# Substitutions in a Nanobody Against a DUF982 Domain Protein

The target is a DUF982 domain-containing protein from *Pseudaminobacter manganicus*; the binder is a nanobody of 124 residues.

Target sequence: MNRLQFFSSVRVSRGSGHPVEDIENVAEALAFLREWPVGRRGPVYRCAFNCCSAAMAMQMTAEEARKSFTGFARITGLLVDSGTPPLPVGREAKPGTLAH

Starting binder sequence: EVQLVESGGGLVRAGGSLRLSCAASLRIPSSRGFILGWFRQDPGKEREFVAAILVAVGVTSYPDSVKGRFTISKDNARNAVYLQMNNLKPEDTAVYYCAVTRRASFRAEDYDYWGQGTQVTVSS

This is the structural model for those sequences.
């Protein structure tokens, strides 16, 4: 039984110049989170890392971890719709945009 | 490809401790979600999952049978992983193997590279 496999992958993009990544399991999610910039590790990051770590430790399901990682990806603007590939240049937020 | 060598097995009395080592011949890539696991096997039985570490991140996992007594850790400088076994019981007697997988799994059948094993014997 593969306790760490996600029921469905979470598709993410780090933005222009980066390929779309399919995060298919708890281990890949943790590897992704480990590389996330330290200065951007706020509450939603900590929730995703803690839930994925708990799933790795067999104290939470992979699906619960997937939901937390998806929430992280959504809040941080990484989430990609499964049928719509990101446009590396034309979909990127404008440079110097424009806090509102 | 990756060669794994276990060491540190031996004979110990119940309640004692041992530290197993698993040395890898090649550095395991940090960006791939590799898991190093320890398994143990009694003669005639299937290999039992004992401990795992997600190599890049250091997050660990244990079955209930060893939780609180065994600790897996890594030493990046030596490219080695250790299994500290405390409060050993006669039922911990087995051949212990380290193994590595690129799959997110604790099932022995999903592990690609295996060591030759080291005997641990716990006497009353």

Both chains are numbered sequentially from their first residue, so binder positions do not follow an antibody numbering scheme. The structures and the binding effects described here are all computed, and none has been measured.

The site on the target combines a greasy surface with charged surroundings. Helix residues A27, L30 and A31, with M56 nearby, offer hydrophobic contact. E21, E28 and E35 carry negative charge, while R3, R14 and R34 carry positive charge. The N-terminal stretch, including N2 and L4, lies within reach of CDR3. In the starting model, the binder's L54, V57 and V59 (CDR2) cover the hydrophobic surface, the side chain of S61 hydrogen-bonds to the backbone of M56, and F106 (CDR3) rests against L4, M56 and M58. This design is the first baseline.

## 1. Trial 1: S31→Y, F106→L, R107→S

Given S31→Y in CDR1 with F106→L and R107→S in CDR3, binding to the target is predicted to rise. Y31 makes only slight contact with the target's E28, much as S31 did with E35. L106 gives up L4 and M56 but keeps M58, and its backbone now pairs with that of N2. S107 loses the contact R107 had with M1. Elsewhere, the binder's R32 forms a salt bridge with E21, a favorable pairing of opposite charges that may contribute to the gain. The three substitutions cannot be credited separately. All are carried forward.

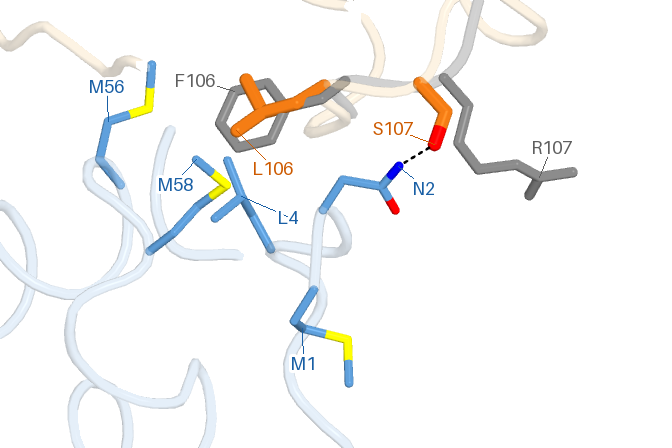
F106→L and R107→S near target residues M1, N2, L4, M56 and M58, with old side chains gray, new ones orange and the target's residues blue. In every panel, a dashed line is a polar contact in that particular model; the discussion ignores those that don't recur across predictions.

## 2. Trial 2: V57→T

V57→T, in CDR2, is predicted to render the binder far less sticky toward the target. V57 lies against L30, A31, R34 and F49 of the target. T57 keeps the first three and adds a hydrogen bond from its backbone to R34, but loses F49; V59 also loses F49 and S53. A likely reason is that threonine's polar hydroxyl suits this largely hydrophobic patch less well than valine does. The baseline is unchanged.

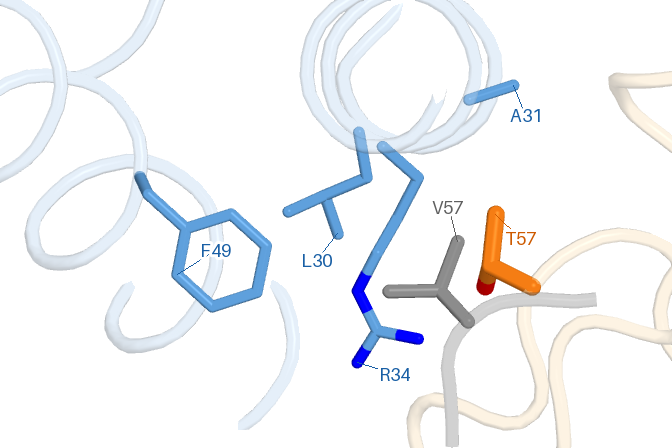
V57→T beside target residues L30, A31, R34 and F49.

## 3. Trial 3: L54→I

Swapped into the baseline, the L54→I change in CDR2 is predicted to boost binding to the target. L54 touches A27 and L30; I54 keeps A27 and exchanges L30 for M56. Around it, L106 gains M56 and the binder's E109 forms a salt bridge with R3, while I35 loses M56. Both side chains are hydrophobic and equal in size, so the gain probably reflects a better match of shape. I54 joins the baseline.

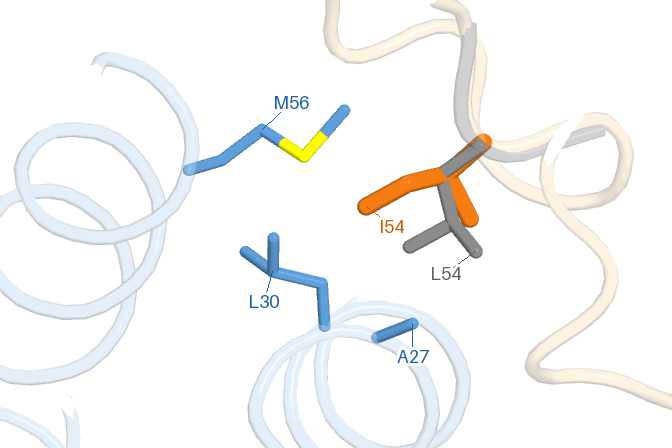
L54→I near target residues A27, L30 and M56, with the old binder laid onto the new pose.

## 4. Trial 4: A52→D, A104→S, D110→W

Scoring A52→D in CDR2 together with A104→S and D110→W in CDR3 suggests much poorer predicted binding to the target. In the baseline, A52 only grazes M56, A104 shares a backbone hydrogen bond with L4 and touches N25, and D110 forms a salt bridge with R3. The variant's modelled placement is too uncertain to supply new contacts. Tryptophan cannot replace the negative charge that faces R3, which may be part of the loss, but the three changes remain entangled. The baseline stands.

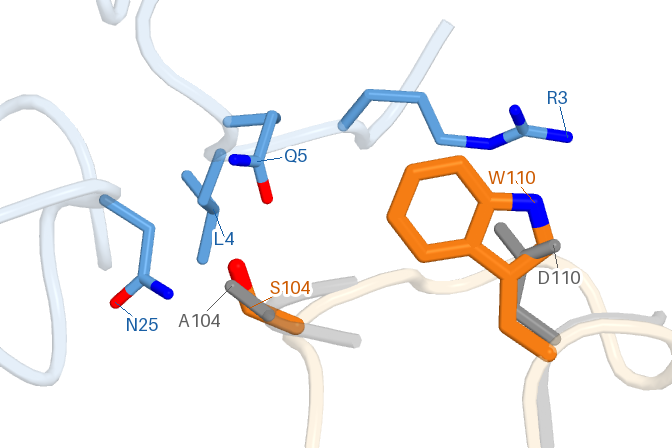
A104→S and D110→W near target residues R3, L4, Q5 and N25, with the variant laid onto the earlier design's pose.

## 5. Trial 5: S105→H, D112→N, Y113→H

For S105→H, D112→N and Y113→H, all in CDR3, the reading is a probable large loss in predicted affinity. S105 makes light contact with N2, R3 and L4, while D112 and Y113 have no lasting contact with the target. The model does not place the variant reliably, so the contacts do not explain the loss or show which substitution matters. The baseline is retained.

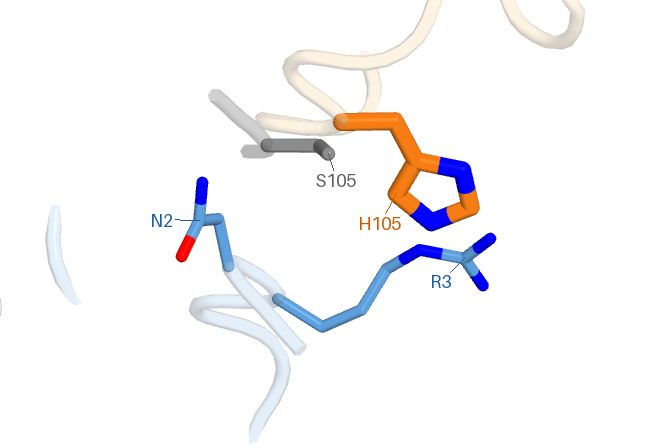
S105→H near target residues N2 and R3, with the variant laid onto the earlier design's pose.

## 6. Trial 6: G33→D, R102→L, Y113→W

In the variant with G33→D in CDR1 and R102→L and Y113→W in CDR3, the interaction with the target is predicted to be greatly weakened. G33 sits lightly against A27 and E28; R102 and Y113 hold no consistent contact. Again the variant has no trustworthy placement. Aspartate would bring a negative charge close to the target's E28, a plausible source of repulsion, though the other two changes may share the blame. None is carried forward.

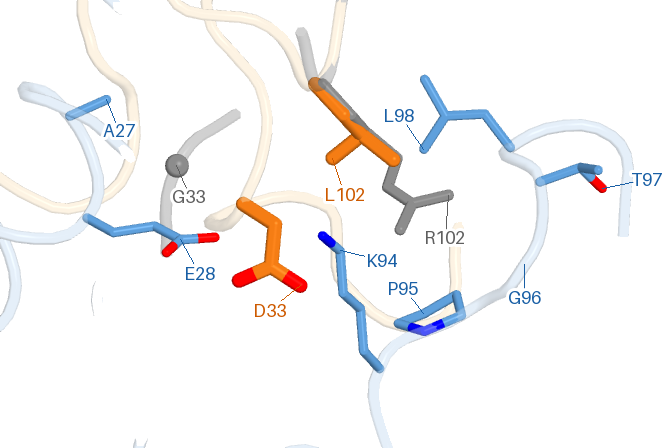
G33→D and R102→L near target residues A27, E28, K94, P95, G96, T97 and L98, with the variant laid onto the earlier design's pose.

## 7. Trial 7: S61→Y

Given S61→Y in CDR2, predicted binding to the target drops sharply. The side chain of S61 hydrogen-bonds to the backbone of M56. Y61 loses that bond, though it still touches M56 and adds S53. The whole pose shifts: I54 trades M56 for L30, V57 loses L30, and Y31 gains contacts with N25 and E28. Tyrosine is probably too large for a place that serine fills neatly. S61 stays in the baseline.

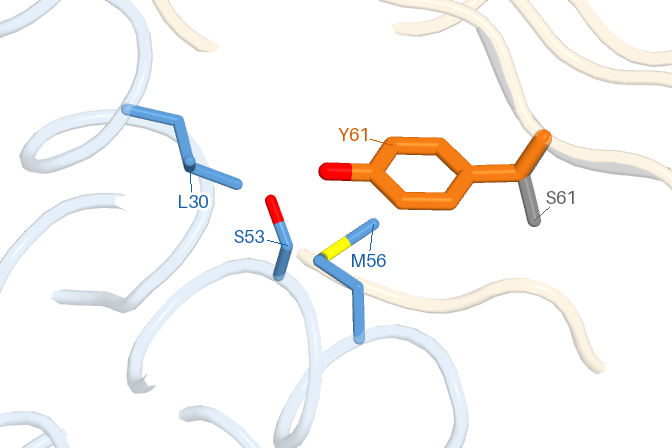
S61→Y near target residues L30, S53 and M56, with the old binder laid onto the new pose.

## 8. Trial 8: V59→N

V59→N, in CDR2, is predicted to render the binder no more or less sticky toward the target. V59 makes hydrophobic contact with L30 and M56 and also touches F49 and S53. N59 keeps L30 and hydrogen-bonds to R34 and S53. The new polar contacts may roughly pay for the lost hydrophobic ones. With no predicted gain, the baseline keeps V59.

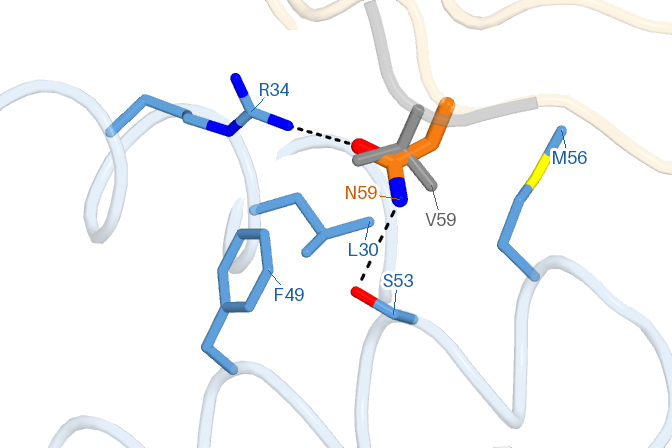
V59→N beside target residues L30, R34, F49, S53 and M56.

## 9. Trial 9: R32→Y, G33→R, I54→R

Swapped into the baseline, R32→Y and G33→R in CDR1 with I54→R in CDR2 are predicted to impair binding severely. R32 forms the salt bridge with E21 and lies against A31, despite the nearby positive charge of R14. G33 has slight contact with A27 and E28, and I54 covers A27 and M56. The variant's placement is unreliable. Losing the charge that pairs with E21 while putting another into a hydrophobic contact could explain the result, but the shares are unknown. The baseline holds.

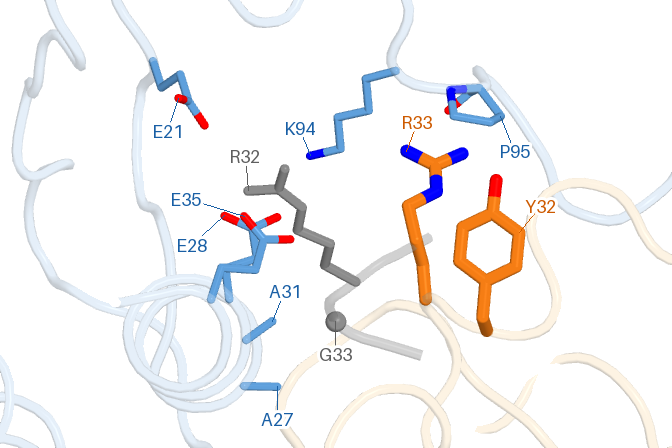
R32→Y and G33→R near target residues E21, A27, E28, A31, E35, K94 and P95, with the variant laid onto the earlier design's pose.

## 10. Trial 10: R102→K

Scoring R102→K, in CDR3, suggests better predicted binding to the target. Neither side chain keeps a steady contact with the target, and both are positively charged. Other positions differ: Y31 hydrogen-bonds to N25 and rests on E28, and I35 regains M56, while E109 loses its salt bridge with R3. Nothing in the contacts shows how position 102 would cause these changes, so the gain lacks a direct explanation. K102 enters the baseline.

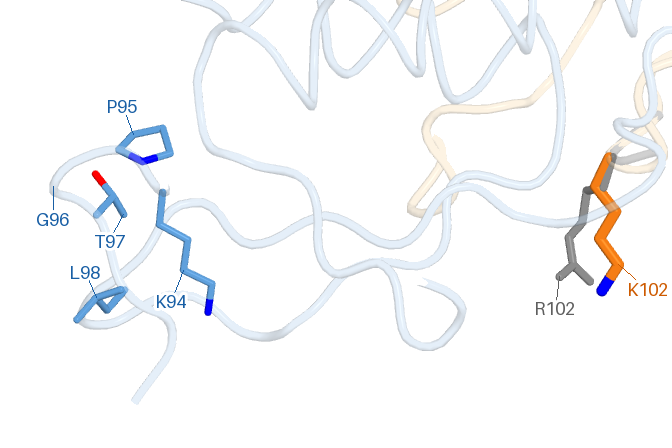
R102→K near target residues K94, P95, G96, T97 and L98.

## 11. Trial 11: R32→G

For R32→G, in CDR1, the reading is a probable loss in predicted affinity. R32 holds the salt bridge with E21 and contact with A31; G32 only brushes A27 and A31. Y31 also loses its contacts with N25 and E28. Glycine has no side chain to answer the charge of E21, the likeliest reason for the decline. The baseline keeps R32.

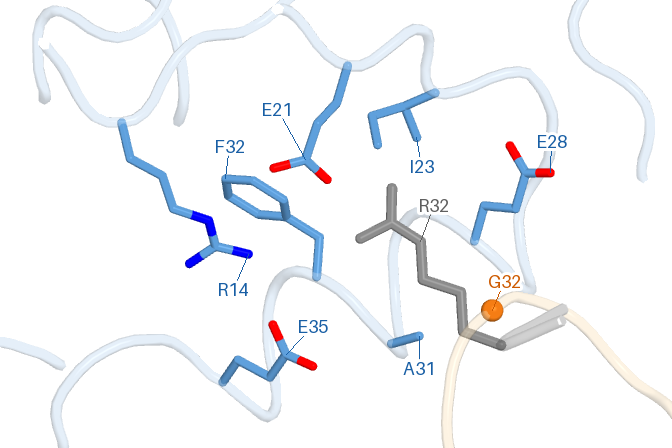
R32→G near target residues R14, E21, I23, E28, A31, F32 and E35.

## 12. Trial 12: Y31→R

In the Y31→R variant, altered in CDR1, the interaction with the target is predicted to be weakened. Y31 hydrogen-bonds to N25 and E28 and lies against E28. R31 finds no lasting contact, even with acidic E28 close by. E109 and D110 both gain salt bridges with R3, but L106 loses L4 and S107 loses its hydrogen bond to N2. The new charge pairs apparently do not repay the lost contacts. Y31 remains in the baseline.

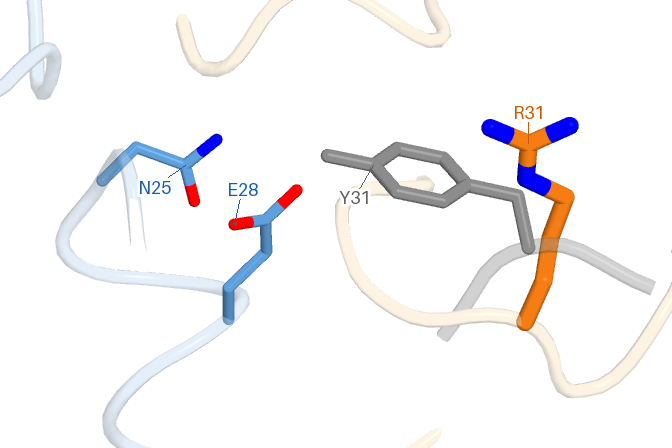
Y31→R near target residues N25 and E28.

## 13. Trial 13: Y31→T, S61→A, S107→Q

Given Y31→T in CDR1, S61→A in CDR2 and S107→Q in CDR3, predicted binding to the target drops sharply. T31 loses the contacts with N25 and E28. A61 still touches M56 but cannot make the side-chain hydrogen bond to its backbone. Q107 loses the bond to N2 and only skims M1, and L106 no longer contacts N2. The loss of several hydrogen bonds at once is a reasonable explanation, though not one that can be divided among the substitutions. The baseline is kept.

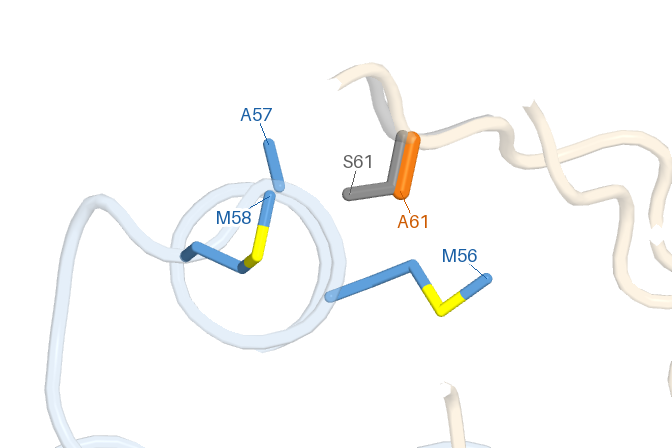
S61→A near target residues M56, A57 and M58.

## 14. Trial 14: R32→F, R103→Q, S105→T

R32→F in CDR1, combined with R103→Q and S105→T in CDR3, is predicted to render the binder far less sticky toward the target. F32 loses the salt bridge with E21 and grazes A31, and Y31 again loses N25 and E28. R103 has only a faint contact with Q5, which Q103 lacks; T105 touches N2 and L4 as lightly as S105 did. Uncharged phenylalanine cannot pair with E21, a likely part of the loss, but the combination does not isolate it. The baseline is unchanged.

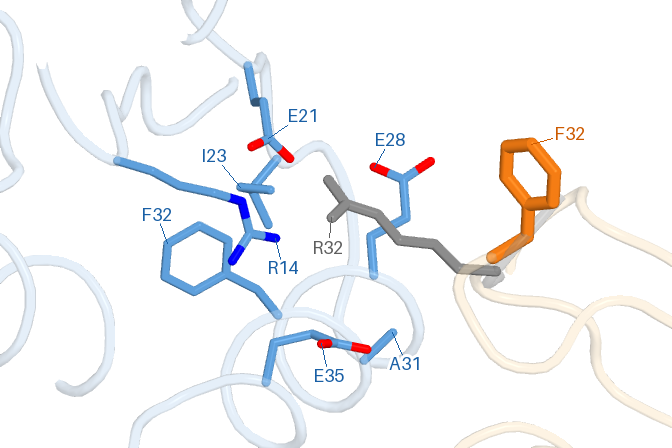
R32→F near target residues R14, E21, I23, E28, A31, F32 and E35.

## 15. Trial 15: L106→Y

Swapped into the baseline, the L106→Y change in CDR3 is predicted to impair binding badly. L106 touches N2, L4, M56 and M58, and its backbone pairs with that of N2. Y106 keeps L4, M56 and M58, adds M1 and hydrogen-bonds to the backbone of M56, but the pairing with N2 is gone. I35 loses M56, and S107 loses N2. The bulkier, more polar side chain probably fits less well here. The baseline retains L106.

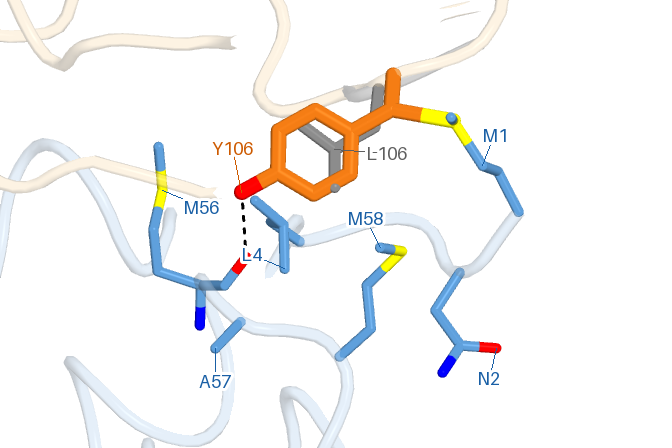
L106→Y near target residues M1, N2, L4, M56, A57 and M58.

## 16. Trial 16: S105→A

Scoring S105→A, in CDR3, suggests unchanged predicted binding to the target. Both residues lie lightly against N2 and L4. Serine's hydroxyl makes no hydrogen bond to the target in the model, so removing it probably costs little. The baseline keeps S105.

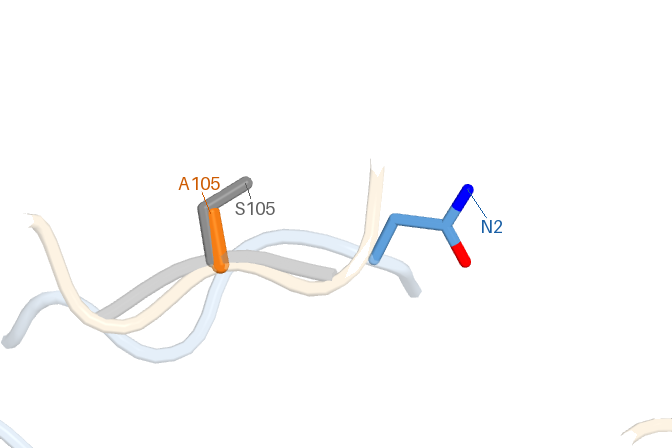
S105→A near target residue N2.

## The resulting design

The overall best is the baseline established in trial 10. It carries S31→Y, L54→I, R102→K, F106→L and R107→S, and its predicted binding is far better than that of the starting design. Whether it binds in reality is unknown.

Final binder sequence: EVQLVESGGGLVRAGGSLRLSCAASLRIPSYRGFILGWFRQDPGKEREFVAAIIVAVGVTSYPDSVKGRFTISKDNARNAVYLQMNNLKPEDTAVYYCAVTKRASLSAEDYDYWGQGTQVTVSS

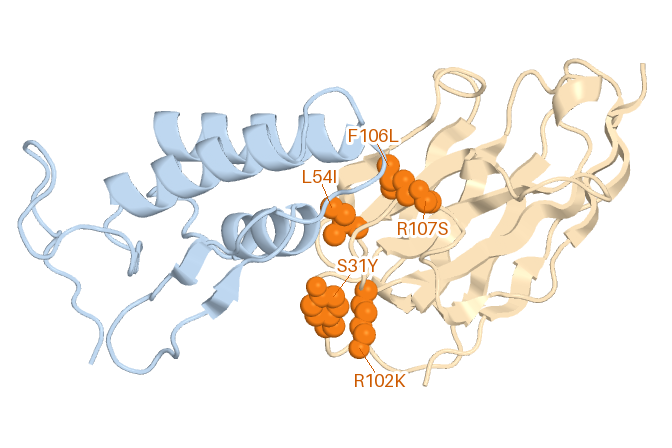
The whole final complex, with the target pale blue, the binder pale orange and the side chains that differ from the start shown as orange spheres.

## What this target wants from a binder

The predictions favor a hydrophobic CDR2 over A27, L30, A31 and M56. Position 54 prefers isoleucine to leucine, and position 57 prefers valine to threonine. Position 59 is more tolerant, since valine and asparagine score alike. Position 61 favors a small side chain that can hydrogen-bond to the backbone of M56: tyrosine is costly there, and alanine appears only in a losing combination.

In CDR1, the predictions favor arginine at 32, facing E21, and tyrosine at 31, reaching N25 and E28. Glycine at 32 and arginine at 31 each weaken predicted binding on their own. Changes at G33 fail only in company, so keeping glycine is cautious advice rather than a proven need.

In CDR3, leucine at 106 suits the surface formed by L4, M56 and M58 better than tyrosine does; its advantage over phenylalanine was seen only alongside other changes. Serine at 107 can hydrogen-bond to N2, but its own contribution is not isolated. Position 105 accepts serine or alanine, and lysine at 102 is favored over arginine for reasons the contacts do not reveal.

What the predictions advise against is polarity at position 57, bulk at 61 or 106, and loss of the positive charge at 32. An added hydrogen bond or salt bridge is no guarantee of improvement: trials 2, 12 and 15 each gain at least one and still lose predicted binding.